User: How does a nanobody grip a site where greasy helix side chains lie beside charged residues and a strand? The target is a thioredoxin domain-containing protein from Bacteroidia.

Target sequence: MNLSLSELKGLQEKRESFYIYFSAPSCGVCEALSPKLRGMMQEQFPKLKAFYIDSSLQPEFAAQLGLYTNPGILVYLDGKEVLRRSRSIGVSQVEEEIRRTYELLFN

Starting nanobody: QVQLQESGGGLVQAGGSLRLSCAASGNTDNILFMGWYRQAPGKERELVAGINVIGNTRYADSVKGRFTISRDNAKNTVYLQMNSLKPEDTAVYYCAVYLFPTATSGIGEEYWGQGTQVTVSS

The two are predicted to dock like this:
Amino acid sequence: MNLSLSELKGLQEKRESFYIYFSAPSCGVCEALSPKLRGMMQEQFPKLKAFYIDSSLQPEFAAQLGLYTNPGILVYLDGKEVLRRSRSIGVSQVEEEIRRTYELLFN
Amino acid sequence: QVQLQESGGGLVQAGGSLRLSCAASGNTDNILFMGWYRQAPGKERELVAGINVIGNTRYADSVKGRFTISRDNAKNTVYLQMNSLKPEDTAVYYCAVYLFPTATSGIGEEYWGQGTQVTVSS
């Protein structure tokens, strides 16, 4: 899956809500984390679009967003970046940190 | 930093009306949600009505059809029109503002007014 900076800017201008997960094939932590994160996001935050980016295939995109290590996550709500985590990502902590904002926006 | 100025509370007879106002000032660019909460003695604070950045409104079941929230975006002010007031609406009413979290903190800031008493007599 590819995402360009211009497409990202377009999503933000349309006030869309989504997350971007950054990983690489050589990252075992990324492989273990990915299904847990996807499951939680689908169950708890179904209105968020998901973008899964291989940062080894798009290193300039990741770097331009300030993500230099894997795994990485950016969460956007109403077009605003509301969460970023890298290297050490707790799925439950991500859920806790975006839940109120999501509920105030969509519920 | 956001400052809230509440007004409009008071004493009213059952069946009467009041209009609450809450003006937000300061760093208001990232307001996600503005709302009115109330707390009666011995009870937990509850959401009465709110309006989010998209313009969607929500109401407690006990006030639907009687209360209306509205917003003047130019003044960052919300209003609560309270009609057909009942003694059980008696409470301290608080304005609250919730901001979008910053990406680095992951925590949305919240700000509360000092509260205004609404008393509905029979």

Advisor: It has to cover nonpolar surface while giving buried polar groups partners to replace water. All structures and binding verdicts here are computed, not measured. Numbering runs sequentially along each chain, without an antibody scheme. Each trial is compared with the template, the best design so far, and swaps always name binder residues.

User: What does F33->M + A103->K + G106->K do, across CDR1 and CDR3?

Advisor: The predicted effect is negative. M33 only grazes target L104, which the ring covered. K103 loses alanine's contact with target E81 and backbone hydrogen bond to R84, while K106 brings positive charge near target R85. Any of these could contribute.

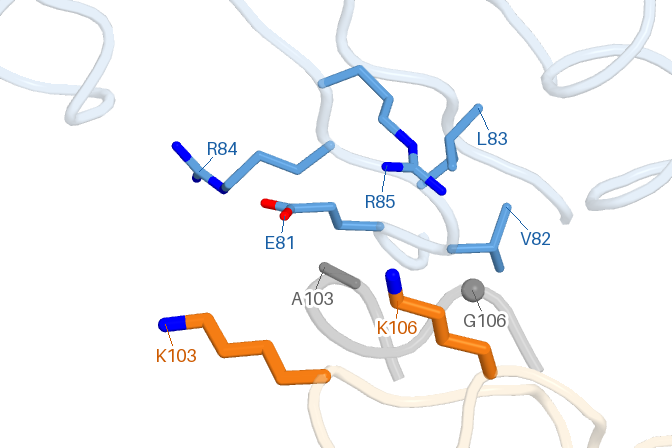
A103->K and G106->K near target E81, R84 and R85, with old side chains gray, new ones orange and target residues blue. These views use one predicted model apiece and draw its polar contacts as dashes; only those that persist from model to model count as bonds in the text.

User: And L32->T alone, in CDR1?

Advisor: Its predicted effect is negative. Leucine nestles against target helix residues T101, L104 and L105, whereas threonine just brushes the first two. It is probably too short and polar for this patch.

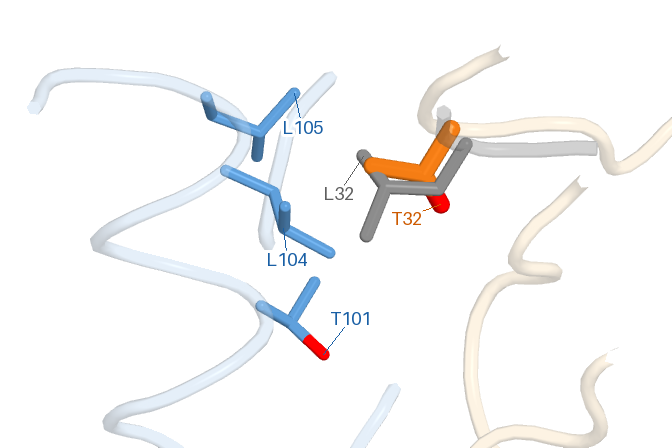
L32->T beside target T101, L104 and L105.

User: What about L32->F + R58->Y + S105->K, one in each CDR?

Advisor: The predicted effect is strongly negative. F32 keeps leucine's partners, and position 105 merely trades one glancing contact for another. Y58, however, loses arginine's hydrogen bonds to the target backbone at E103, L104 and N107, making it a suspect.

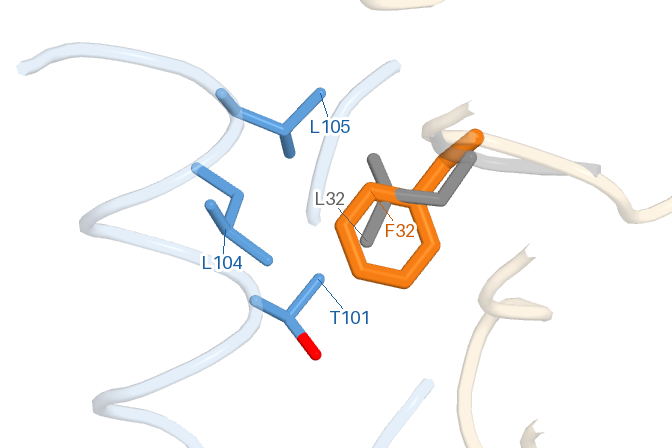
L32->F beside target T101, L104 and L105.

User: How does L32->H + R58->N + F100->Y fare?

Advisor: It has a large negative predicted effect. The model cannot place this variant reliably, so its contacts are unknown. The swaps alter both helix contacts and CDR3's F100, which normally rests against target D78, K80 and T101.

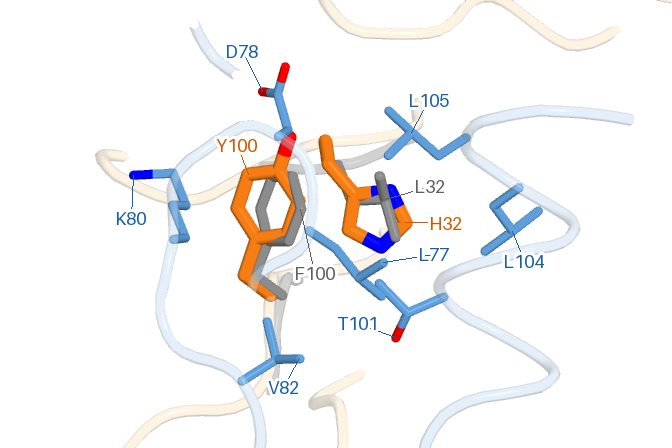
F100->Y and L32->H laid onto the template's pose, near target D78, K80, T101 and L104.

User: Now I54->L + A103->G + E109->D, in CDR2 and CDR3?

Advisor: The predicted effect is neutral, and the template stays. L54 still meets target L105, and neither acid at 109 holds a contact. G103 loses the bond to target R84, but binder G106 gains a backbone bond to target V82, perhaps compensating.

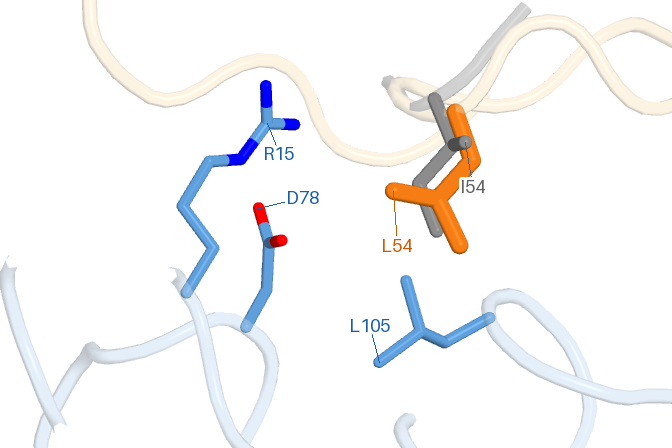
I54->L near target R15, D78 and L105.

User: What happens with R58->V, in CDR2?

Advisor: This has a negative predicted effect. Arginine reaches the target backbone at the helix end, where exposed carbonyls typically welcome hydrogen-bond donors. Valine's short side chain donates nothing and finds no lasting partner.

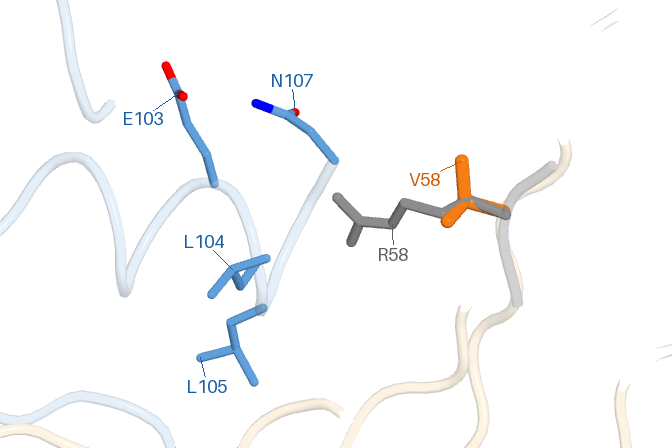
R58->V near target E103, L104 and N107.

User: And P101->I, in CDR3?

Advisor: The predicted effect is sharply negative. Proline fits against target V82 and T101, which isoleucine only skims, and binder A103 loses its bond to target R84. Proline's ring may both fill the space and shape the loop.

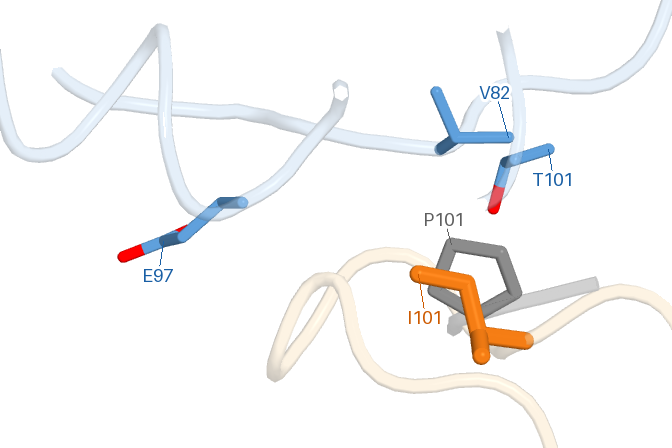
P101->I among target V82, E97 and T101.

User: What of L32->W + Y98->R + P101->T?

Advisor: A strongly negative effect is predicted, with no trustworthy binding geometry to explain it. In the template, CDR3's Y98 lies against target R100 and L104. Arginine there might repel R100, but the swaps cannot be separated.

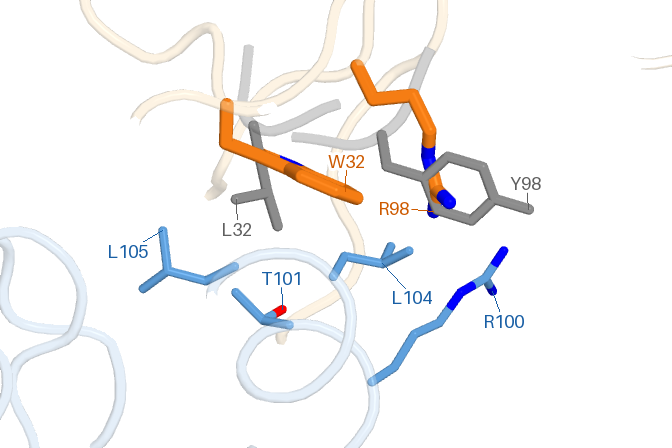
L32->W and Y98->R near target R100, T101, L104 and L105.

User: What does R58->Y do by itself?

Advisor: The predicted effect is negative. Despite its hydroxyl, tyrosine forms no stable target contact, so a rigid ring seems unable to reproduce arginine's backbone bonds.

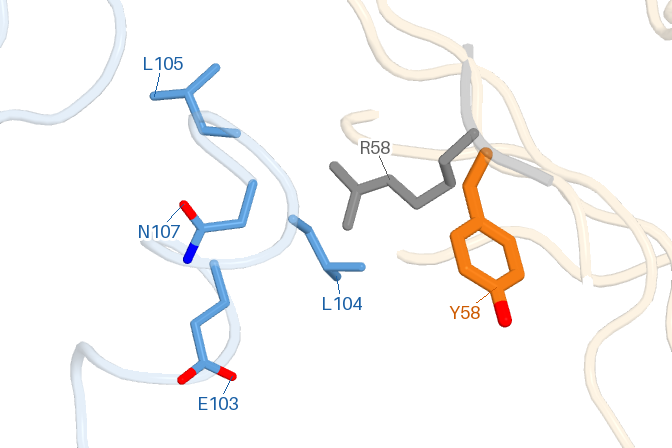
R58->Y near target E103, L104 and N107.

User: How about G106->N, in CDR3?

Advisor: Predicted binding is essentially unchanged, so the swap is not kept. Where glycine made only faint contact, asparagine hydrogen-bonds to target R85 and leans on E97. Binder A103 meanwhile loses target E81 and R84, possibly cancelling the gain.

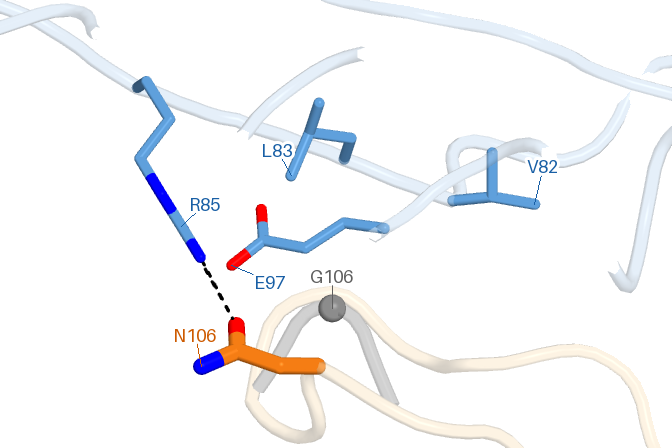
G106->N near target R85 and E97.

User: And R58->L?

Advisor: Here the predicted effect is negative. Leucine gives up the backbone bonds and scarcely reaches target N107. As with valine, hydrocarbon appears a poor substitute for a long donor.

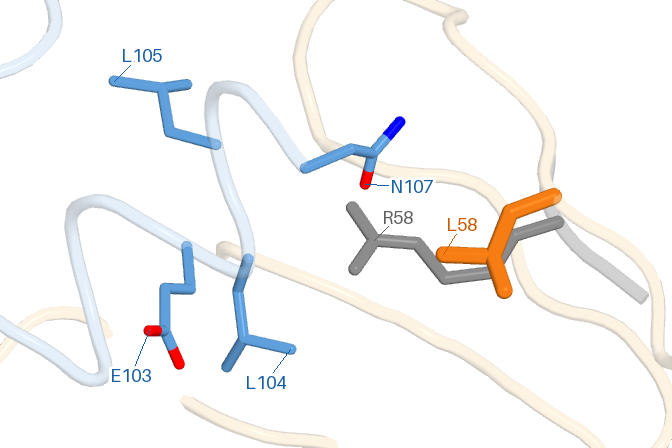
R58->L near target E103, L104 and N107.

User: What comes of L32->T + R58->W + P101->M?

Advisor: The predicted effect is heavily negative, and the pose is too uncertain to read. L32->T already costs something alone, and the other swaps remove the arginine and proline that earlier trials favor.

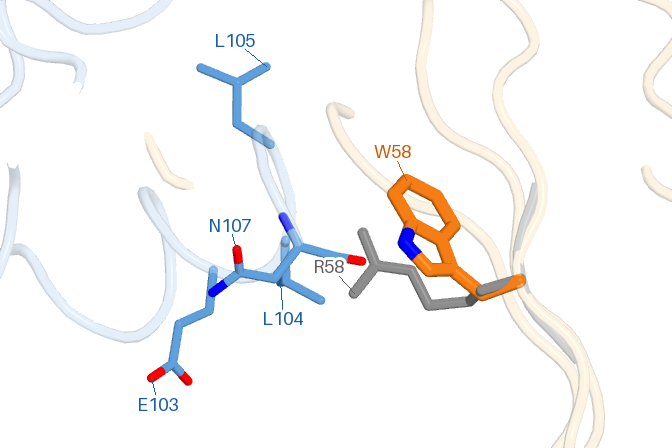
R58->W laid onto the template's pose, near target E103, L104 and N107.

User: What about A103->P, in CDR3?

Advisor: The predicted effect is positive, and this becomes the template. Proline keeps alanine's links to target E81 and R84, adding contact with L83 and a backbone hydrogen bond to R85. Binder T104 also settles against target R84. The ring plausibly stiffens the loop in a shape matching the strand.

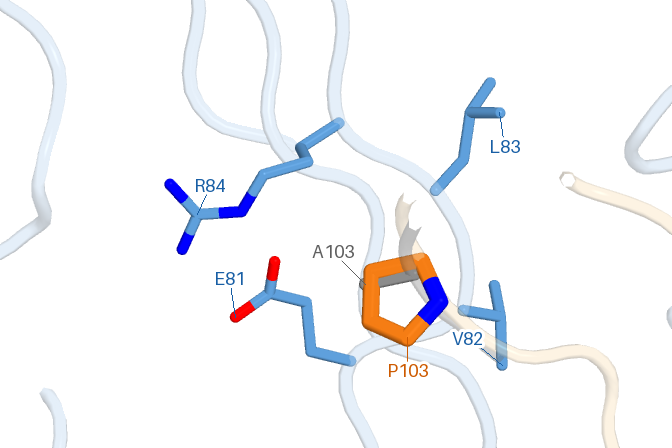
A103->P beside target E81, L83 and R84.

User: Next, P103->F + T104->D + E110->Y, all in CDR3?

Advisor: Together they have a large negative predicted effect. F103 loses target L83 and R85, D104 no longer rests against target R84, and Y110 replaces a salt bridge to target R100 with a hydrogen bond. CDR2's contacts loosen too, so blame is hard to assign.

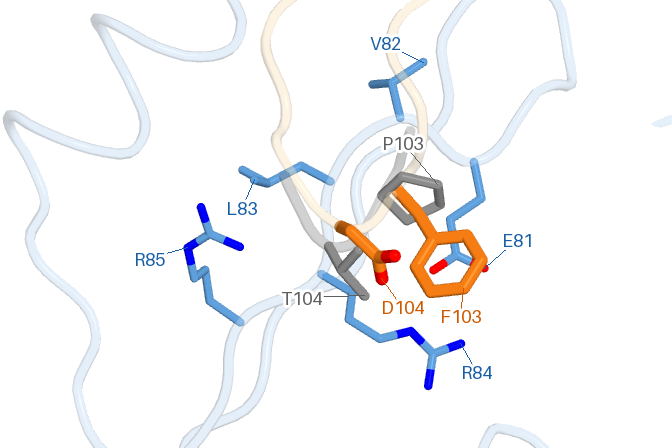
P103->F and T104->D near target E81, L83, R84 and R85.

User: And L32->Y + Y98->E + G106->W?

Advisor: The predicted effect is strongly negative. Y32 retains leucine's partners. E98 forms a salt bridge with target R100 but abandons L104. W106 presses against target E97, while binder P103 loses target L83 and its R84 bond. The new contacts apparently cannot repay the losses.

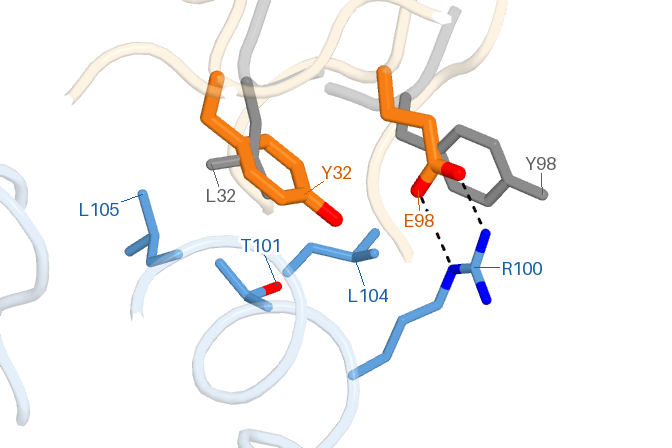
L32->Y and Y98->E near target R100, T101, L104 and L105.

User: What does G106->R do?

Advisor: Its predicted effect is negative. Arginine gains a salt bridge to target E97 but sits near positive R85, and binder P103 again loses target L83 and its R84 bond. Since neutral asparagine was tolerated, repulsion or bulk may be responsible.

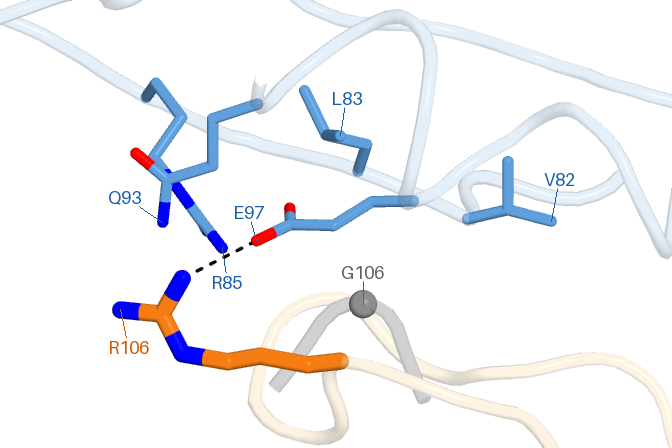
G106->R near target R85 and E97.

User: How does S105->T fare, in CDR3?

Advisor: No real change is predicted, and serine stays. Threonine loses serine's backbone hydrogen bond to target R85 and only grazes R85 and E97, suggesting that bond matters little.

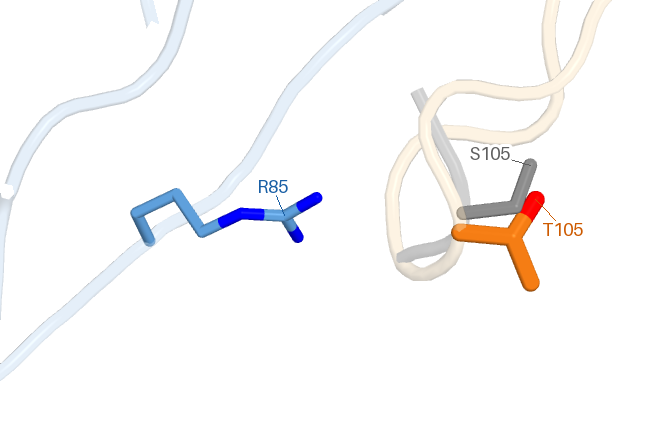
S105->T beside target R85.

User: And I54->R + T102->N + T104->E, in CDR2 and CDR3?

Advisor: The predicted effect is positive, and all three are carried forward. R54 leaves target L105 for a salt bridge with D78 and a hydrogen bond to R15's backbone, despite R15's like charge. E104 keeps threonine's contacts and adds a salt bridge to target R84. N102, like threonine, hardly meets target V82. Charge pairing is a likely explanation, though no swap is isolated.

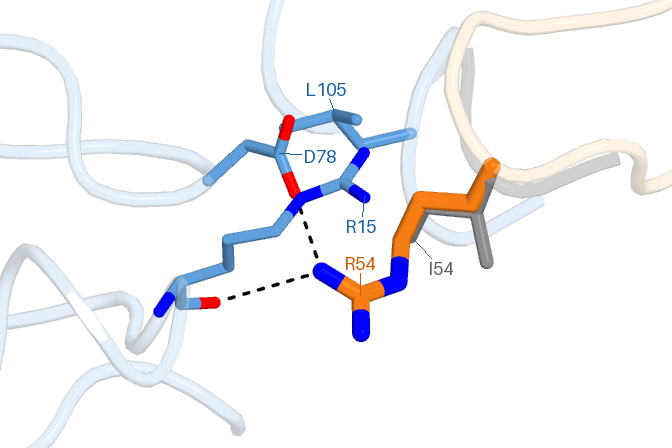
I54->R near target R15, D78 and L105.

User: Which design is best overall, and what does this target want?

Advisor: The best carries I54->R + T102->N + A103->P + T104->E. Its predicted binding is far better than the start's, with a confidently modelled interface.

Final nanobody: QVQLQESGGGLVQAGGSLRLSCAASGNTDNILFMGWYRQAPGKERELVAGINVRGNTRYADSVKGRFTISRDNAKNTVYLQMNSLKPEDTAVYYCAVYLFPNPESGIGEEYWGQGTQVTVSS

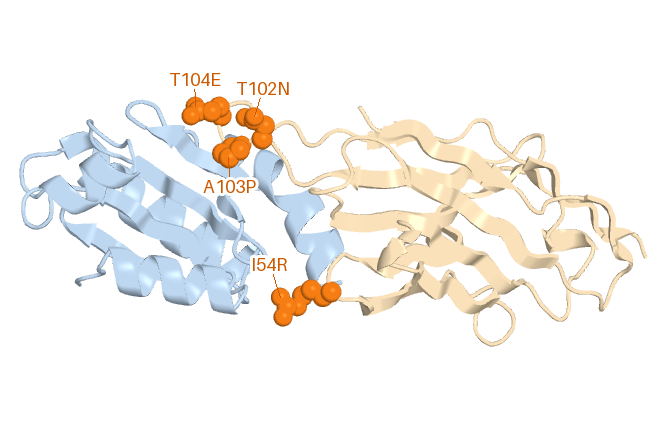
The final complex, with the target pale blue, the binder pale orange and side chains that differ from the start as orange spheres.

The predictions favor nonpolar cover for the target helix around T101, L104 and L105, supplied by binder L32, F33, Y98 and F100, although only L32 is tested alone. They favor arginine at binder 58 for the backbone at the helix end, and prolines at 101 and 103 against the target strand. Around that core, the favored design pairs binder R54 with target D78, binder E104 with target R84, and binder E110 with target R100.

They disfavor a small polar residue at binder 32, aliphatic or aromatic replacements at 58, isoleucine at 101, and a long positive side chain at 106, beside target R85. A new salt bridge is not expected to help if it costs the neighboring fit.